A surface that mixes exposed hydrocarbon with charged groups sets a binder two tasks: to cover the nonpolar side chains, and to leave the charges either paired or in contact with water. This site on a DHH family phosphoesterase from Sulfoacidibacillus ferrooxidans posed that problem, with valines, isoleucines and leucines lying among aspartates and lysines.

The target sequence was: FLMHDMHKAVARIQDAIVRKETVMIFGDYDVDGVSSVTILVKVLRKLGVDPLWRVPDRFCEGYGIRPQAVIDAKEQGVHLIITVDNGIAALEAADLARTSGIDLIVTDHHHIGHQLPDAYAL

The starting design, an 88-residue minibinder with three helices, was: WIIIFFLIELAINLIKNFEKNKKKKKKKKKKKKKKKSLKKKIKKLLKELKKLLKKLIKKFKKIKKKSKKGSKKTKHKEILKIVKEFLA

Predicted starting complex, target first:
């Protein structure tokens, strides 16, 4: 990943902490994804935010963040979604987040530097 | 495991930024003390995360064994239970 993208992610997350925005951590059901969700939730709690979190059922929801997850997040008042170890950032979900006023940070190493949406974290 | 390394670095940077943004009570000839305190906080976090990762890996090994015998829906429920337990 690029250092520039790390700074953007840190700045956005810090802003969400200061503004007390509702944050959602969207993970994956393998050990890397579950560990990432657990780590990030614990860290954010130490910093004063209690995020929502989801571990999708790969067999019912497939893998990757889907537009329905963004719709659900908007209904819960989420302003920032952080995906962890979630293969592919679907373009449809990224577009929906952008038009819904939800910033999306994608932390999948394979796609962080090459396929990050032009939404917020590049 | 690359993503976990990335998230640990993200967590360290978030803590550094959080400490930078704290309001200071007074002056500061305390820059050295502040830097020493931050380094201690980061060390403690890394120890906690290492302990957490070891426990998570052990529980996932047990689930991987059980998934060969049980349904895949049961595996998802067990994963959620682990996350809820660690986040309780």
């Amino acid at each position: 990943f690029l250092m520039h993208d790390m700074h953007k992610a840190v700045a956005r997350i810090q802003d969400a902490i200061v503004r007390k925005e509702t944050v959602m951590i969207f993970g994956d059901y393998d050990v890397d994804g579950v560990s990432s969700v657990t780590i990030l939730v614990k860290v954010l709690r130490k910093l004063g935010v209690d995020p929502l979190w989801r571990v999708p059922d790969r067999f019912c929801e497939g893998y990757g963040i889907r537009p329905q997850a963004v719709i659900d997040a908007k209904e819960q008042g989420v302003h920032l979604i952080i995906t962890v170890d979630n293969g592919i950032a679907a373009l449809e979900a990224a577009d929906l987040a952008r038009t819904s006023g939800i910033d999306l940070i994608v932390t999948d190493h394979h796609h962080i530097g090459h396929q990050l949406p032009d939404a917020y974290a590049l | 495991w690359i993503i976990i390394f990335f998230l640990i670095e993200l967590a360290i940077n978030l803590i550094k930024n959080f400490e930078k943004n704290k309001k200071k009570k007074k002056k500061k000839k305390k820059k050295k003390k502040k830097k020493k305190s931050l380094k201690k906080k980061i060390k403690k976090l890394l120890k906690e995360l290492k302990k957490l990762l070891k426990k998570l890996i052990k529980k996932f090994k047990k689930i991987k064994k059980k998934s060969k015998k049980g349904s895949k829906k049961t595996k998802h429920k067990e994963i959620l239970k682990i996350v809820k337990e660690f986040l309780a």

All structures and outcomes described here were computed predictions, and none was verified by experiment. In each round, a script made changes to the best design so far, so every changed position belongs to the binder.

## Round 1: positions 3, 7 and 72

Changing I to M at position 3, L to I at position 7 and K to P at position 72 gave a better predicted binder, and all three changes were carried forward. In the first helix, M3 kept the contacts with target D32, D85 and T107 and also reached V84. Binder I7 added target I39 to S36 and V84, while P72, in the third helix, met target F59 as the lysine had. Fuller nonpolar packing may explain the gain, though no single change could be credited.

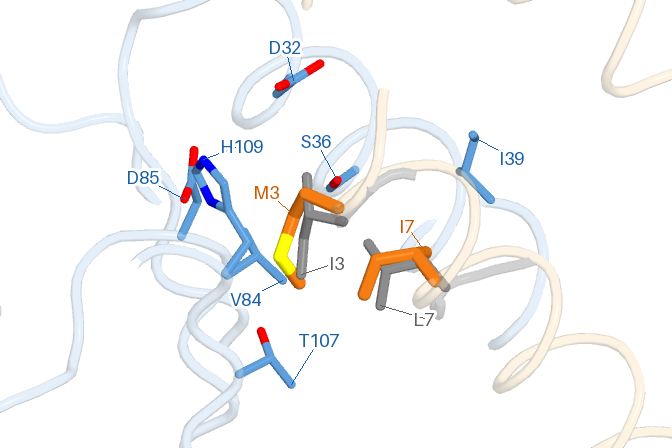
I to M at position 3 and L to I at position 7 near target D32, S36, I39 and V84, with old side chains gray, new ones orange and target residues blue. The close-ups each come from a single predicted structure, whose polar contacts are dashed; the text counts only contacts that most of the models share.

## Round 2: positions 9, 18 and 48

With E to F at position 9, F to I at position 18 and E to I at position 48, predicted binding was much weaker, and the changes were dropped. The binder could not be placed reliably. Previously, E9 had touched target M6, F18 had covered target L47, and E48 had formed a salt bridge with target K46. Losing the ring or the charge pair could have mattered.

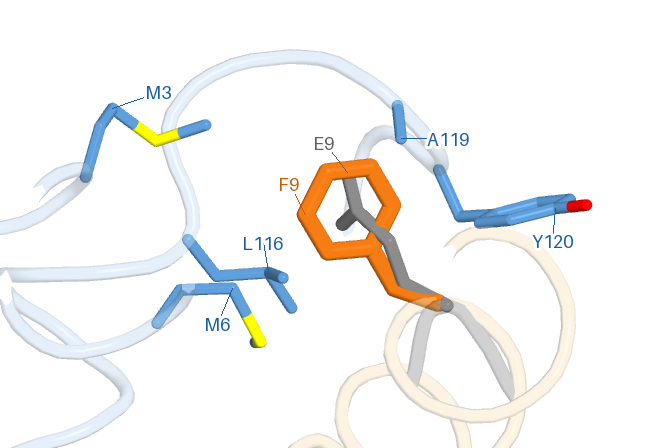
E to F at position 9, with target M3, M6 and Y120.

## Round 3: positions 7, 14, 79 and 86

The combination of I to F at position 7, L to F at position 14, I to T at position 79 and F to V at position 86 scored far below the round 1 design. No trustworthy complex emerged. Binder I7 had fitted against target S36, I39 and V84, and L14 against target V10 and I13, where rigid rings may have been too bulky. Threonine also offered less hydrocarbon to target Y29.

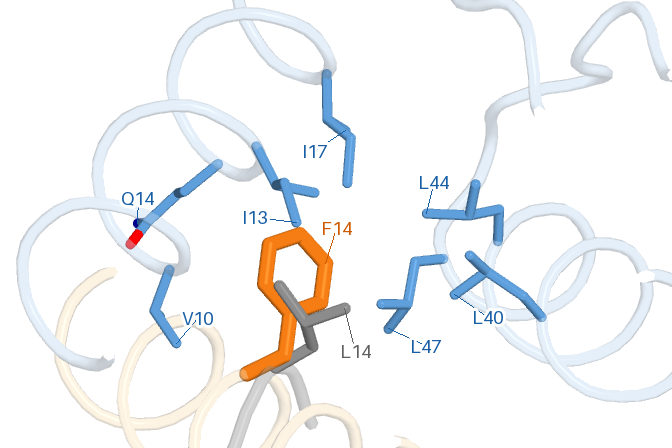
L to F at position 14, with target V10, I13 and L47.

## Round 4: positions 14 and 86

Together, L to I at position 14 and F to M at position 86 were predicted to stabilize the complex, and both were kept. Binder I14 held target I13 but released V10, and M86 preserved a backbone hydrogen bond to target K42. Nearby, binder I15 gained target V43 and binder N21 gained target Q14, while binder L10 lost target I13. The first helix may have settled differently.

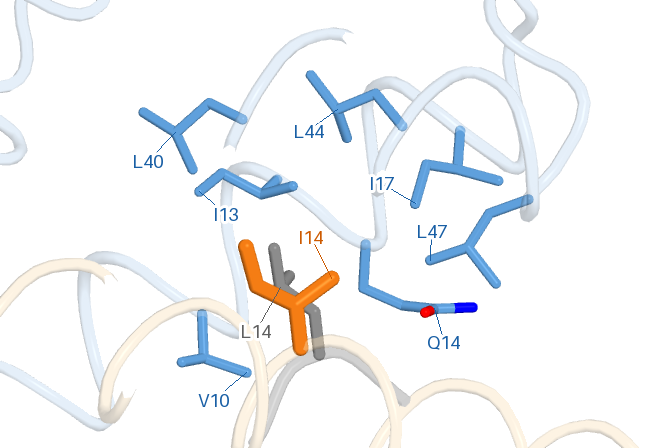
L to I at position 14, with target V10, I13 and Q14.

## Round 5: positions 83 and 86

Changing V to I at position 83 and M to E at position 86 left predicted binding about the same, so the round 4 design stayed. Binder I83 touched target V34 and W53 just as valine had. E86 retained the hydrogen bond to target K42, a backbone interaction that presumably asked little of the side chain.

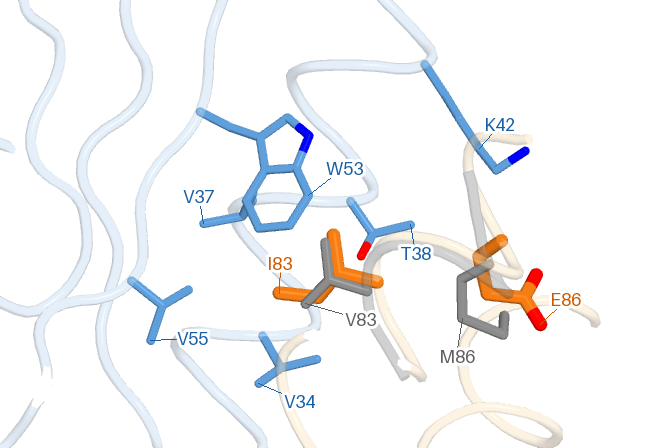
V to I at position 83 and M to E at position 86, with target V34, K42 and W53.

## Round 6: positions 13, 18, 60 and 84

A variant with N to L at position 13, F to E at position 18, F to G at position 60 and K to I at position 84 badly underperformed in silico and was set aside. Its placement was uncertain. Two rings had been removed: F18 from target I17 and L47, and F60 from target D30, V31 and V34. A carboxylate is costly to bury, and glycine leaves a gap and loosens helices, so either could have contributed.

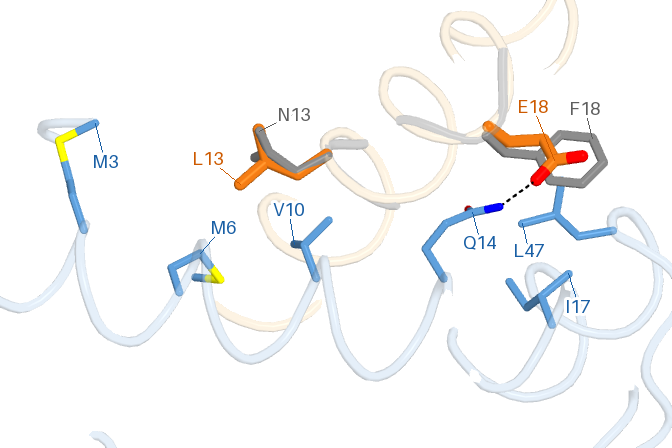
F to E at position 18 and N to L at position 13, with target M6, V10, I17 and L47.

## Round 7: positions 21 and 72

With N to H at position 21 and P to A at position 72, the variant scored about level with the best design so far and was not adopted. Histidine took over the contact with target Q14. Alanine had no stable hold on target F59, which suggested that this loop contact contributed little.

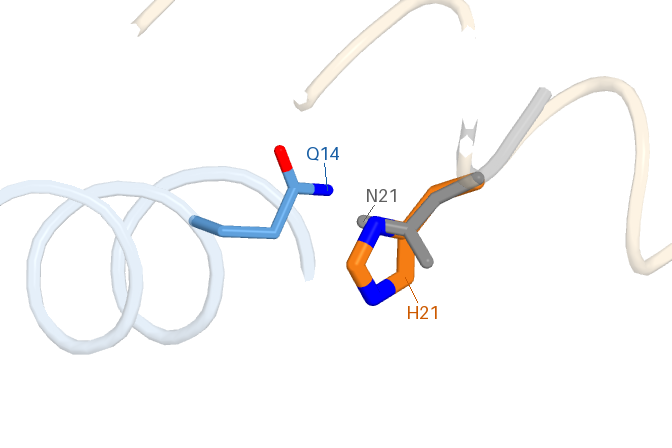
N to H at position 21, beside target Q14.

## Round 8: positions 10, 21, 60 and 64

Four changes, L to F at position 10, N to M at position 21, F to M at position 60 and K to H at position 64, made predicted binding stronger and were retained. Where L10 had touched only target M6, F10 spread across M6, A9, V10, I13 and T107. Binder M21 stayed on target Q14, M60 kept target V31 and V34 but left D30, and H64 newly reached target Y29. The ring at position 10 plausibly filled a nonpolar hollow, although its effect was not isolated.

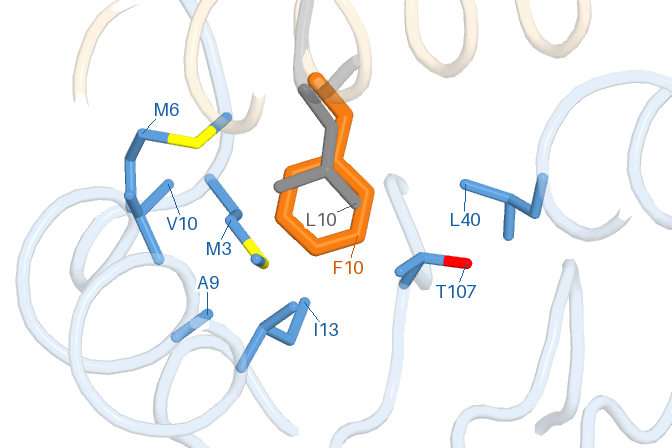
L to F at position 10, with target M6, A9, V10, I13 and T107.

## Round 9: positions 1, 10 and 56

Changing W to Y at position 1, F to W at position 10 and L to F at position 56 produced a far poorer predicted binder than the round 8 design. There was no dependable arrangement to inspect. Tryptophan may have outgrown the hollow around F10, or a ring may have crowded target V34, S35 and T38, where binder L56 had rested.

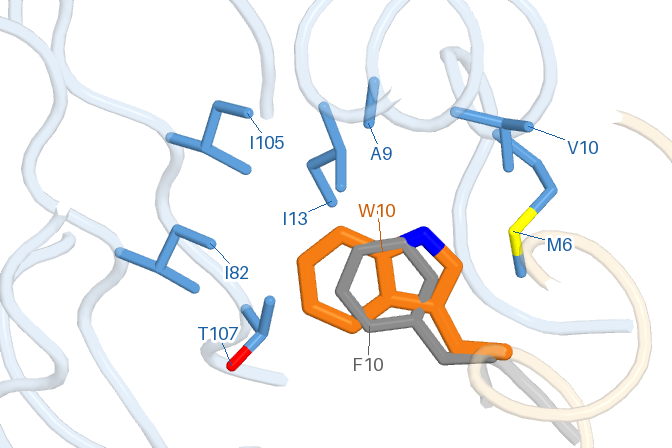
F to W at position 10, with target M6, A9, I13 and T107.

## Round 10: positions 56, 84 and 87

The set of L to F at position 56, K to R at position 84 and L to I at position 87 was predicted to destabilize the complex greatly and was rejected. Each new residue kept its predecessor's partners, and I87 even added a backbone hydrogen bond to target K42. However, binder L53 lost target S35 and I39, and binder M60 lost target V34. A larger residue at position 56 may have displaced the second helix, but the contacts hardly explained so large a drop.

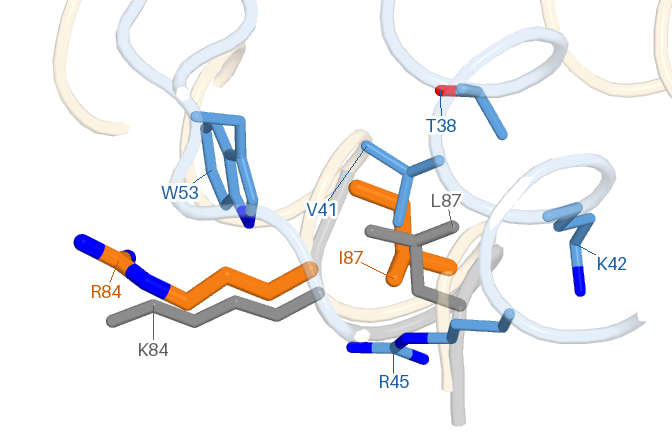
L to I at position 87 and K to R at position 84, with target T38, K42, R45 and W53.

## Round 11: positions 13 and 18

After N to M at position 13 and F to T at position 18, predicted binding was weaker, and neither change was kept. Binder M13 reached target V10 as well as M6. T18 formed a hydrogen bond to target Q14 and still touched L47, but gave up I17. A hydrogen bond that competes with water may have been poor compensation for the ring.

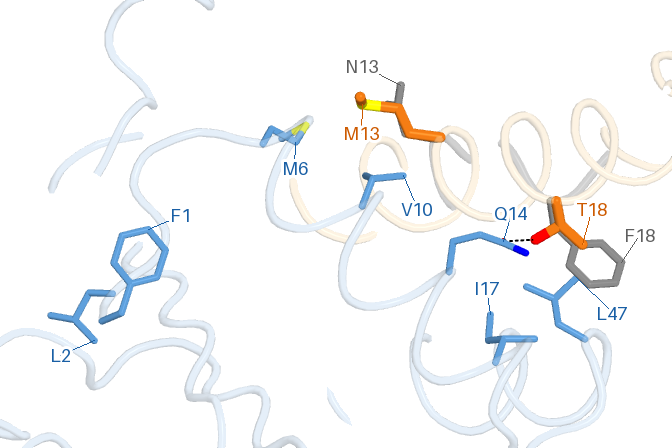
F to T at position 18 and N to M at position 13, with target M6, V10, Q14, I17 and L47.

## Round 12: positions 18, 45 and 49

A design with F to G at position 18, L to Y at position 45 and L to W at position 49 scored below the round 8 design. Glycine abandoned target I17 and L47 and merely grazed Q14. Target V43 passed from binder position 45 to W49, while the salt bridge between binder E48 and target K46 disappeared. Both the missing ring and crowding along the second helix were possible causes.

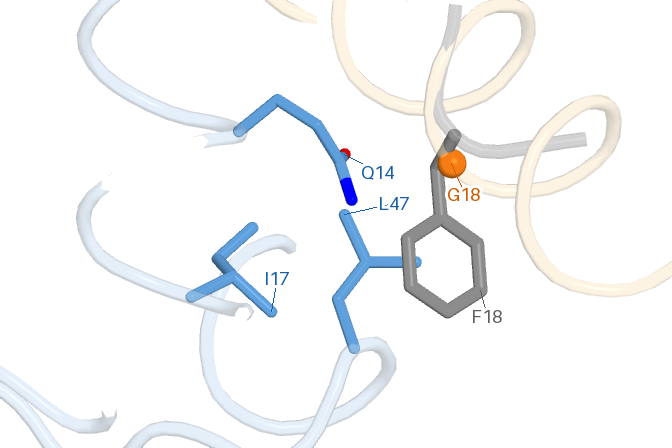
F to G at position 18, with target Q14, I17 and L47.

## Round 13: positions 3, 15 and 56

Changing M to L at position 3, I to Y at position 15 and L to V at position 56 made little difference in silico, and the round 8 design remained. Binder L3 kept only target D32 and D85, Y15 exchanged target V43 for L47, and V56 let go of target T38. New contacts from binder L49, L52 and M60 may have offset the losses.

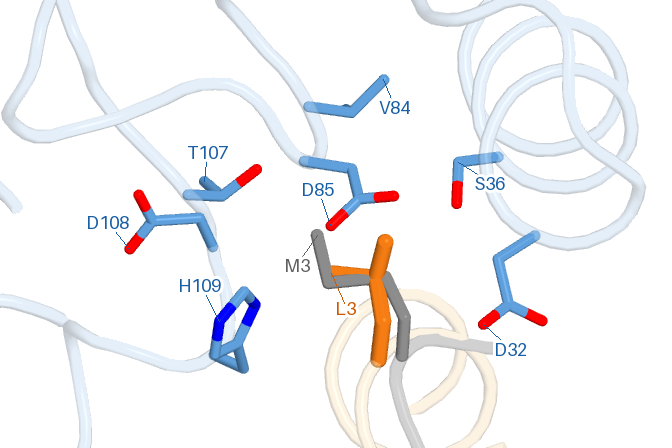
M to L at position 3, with target D32, V84, D85 and T107.

## Round 14: positions 1, 22 and 84

With W to S at position 1, K to R at position 22 and K to P at position 84, the variant outperformed the best design so far in silico and replaced it. W1 had made a backbone hydrogen bond to target D32, and the small, polar serine also bonded to that aspartate. R22 made no lasting contact, and P84 stayed against target W53. Elsewhere, binder E48 gained a salt bridge to target K42, while binder L87 lost its hydrogen bond to target R45. The added charge pair may have helped.

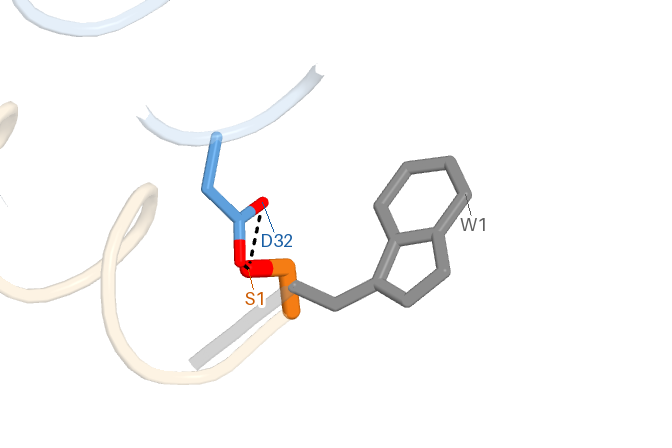
W to S at position 1, beside target D32.

## Round 15: positions 18 and 21

The pair F to Y at position 18 and M to N at position 21 left predicted binding essentially unchanged and was not taken up. Tyrosine covered target I17 and L47 as phenylalanine had, consistent with the ring being the useful feature. Asparagine maintained the contact with target Q14.

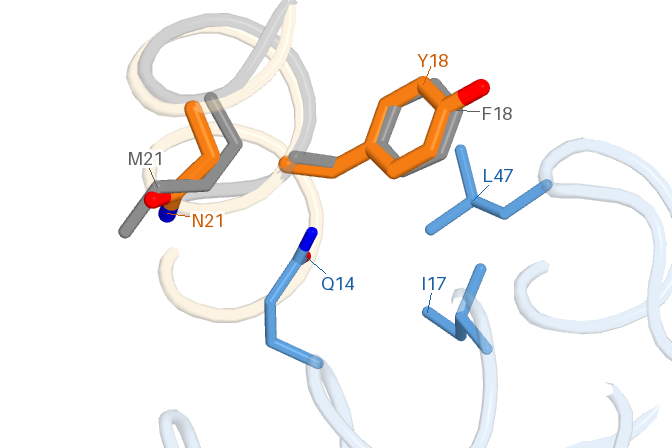
F to Y at position 18 and M to N at position 21, with target Q14, I17 and L47.

## Round 16: positions 9, 14 and 83

Changing E to F at position 9, I to E at position 14 and V to M at position 83 yielded a much poorer predicted binder, which was discarded. Its position on the target was unresolved. E9 had lacked a steady partner, whereas I14 had lain on target I13, and V83 on target V37 and W53. A charge facing isoleucine was a plausible cause, though the other changes could not be excluded.

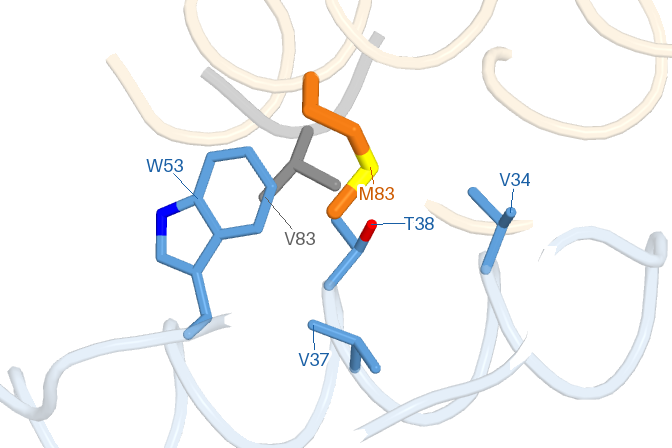
V to M at position 83, with target V34, V37 and W53.

## Round 17: positions 2, 7, 56 and 87

A variant carrying I to L at position 2, I to R at position 7, L to A at position 56 and L to G at position 87 scored far below the round 14 design. Position 2 stayed peripheral. R7 formed hydrogen bonds to target S36 and T107 but left I39 and L40, and those bonds probably did not repay the burial of a charge. A56 and G87 only brushed the target helix that both leucines had covered around T38.

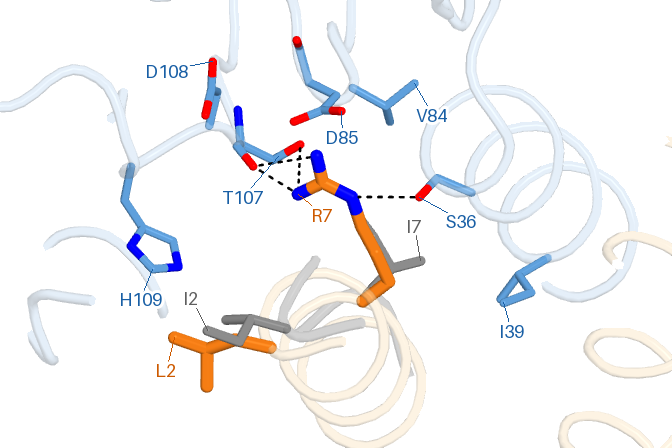
I to R at position 7 and I to L at position 2, with target S36, I39, T107 and H109.

## What the predictions favored

The best design overall came from round 14. It combined the changes of rounds 1, 4, 8 and 14, had a confidently modelled interface and scored far above the start.

Its sequence was: SIMIFFIIEFAINIIKNFEKMRKKKKKKKKKKKKKKSLKKKIKKLLKELKKLLKKLIKKMKKIHKKSKKGSPKTKHKEILKIVPEMLA

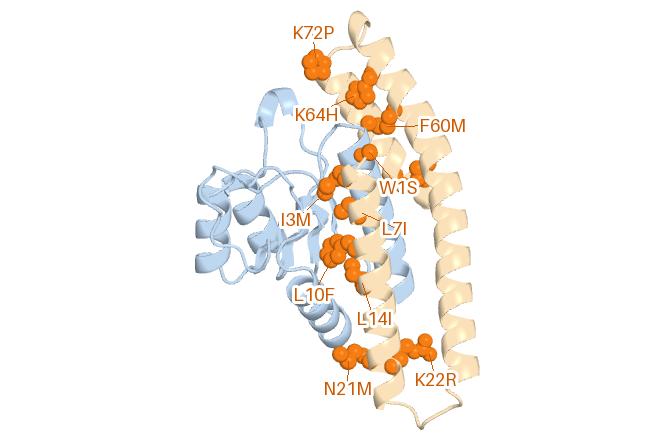
The whole final complex, with the target pale blue, the binder pale orange and side chains that differ from the start as orange spheres.

Because changes always came in groups, preferences at single positions remained inferences. On the binder's first helix, the predictions favored a fitted nonpolar face: methionine or a similar chain at position 3, isoleucine at 7 and 14, phenylalanine at 10 between target M6, I13 and T107, and an aromatic ring at 18 over target I17 and L47.

On the second helix, they favored leucines along target T38, I39 and V43, a medium aliphatic residue at 56, and glutamate at 48 to pair with target K42 and K46. On the third, aliphatic residues at 83 and 87 covered target V37, V41 and W53. A hydrogen bond from position 1 served target D32, while positions 21, 72 and 86 accepted varied side chains.

The predictions disfavored designs that put a charge or a ring at 7 or 14, enlarged 10 or 56, removed the ring at 18, or cut 56, 60 or 87 down to alanine or glycine.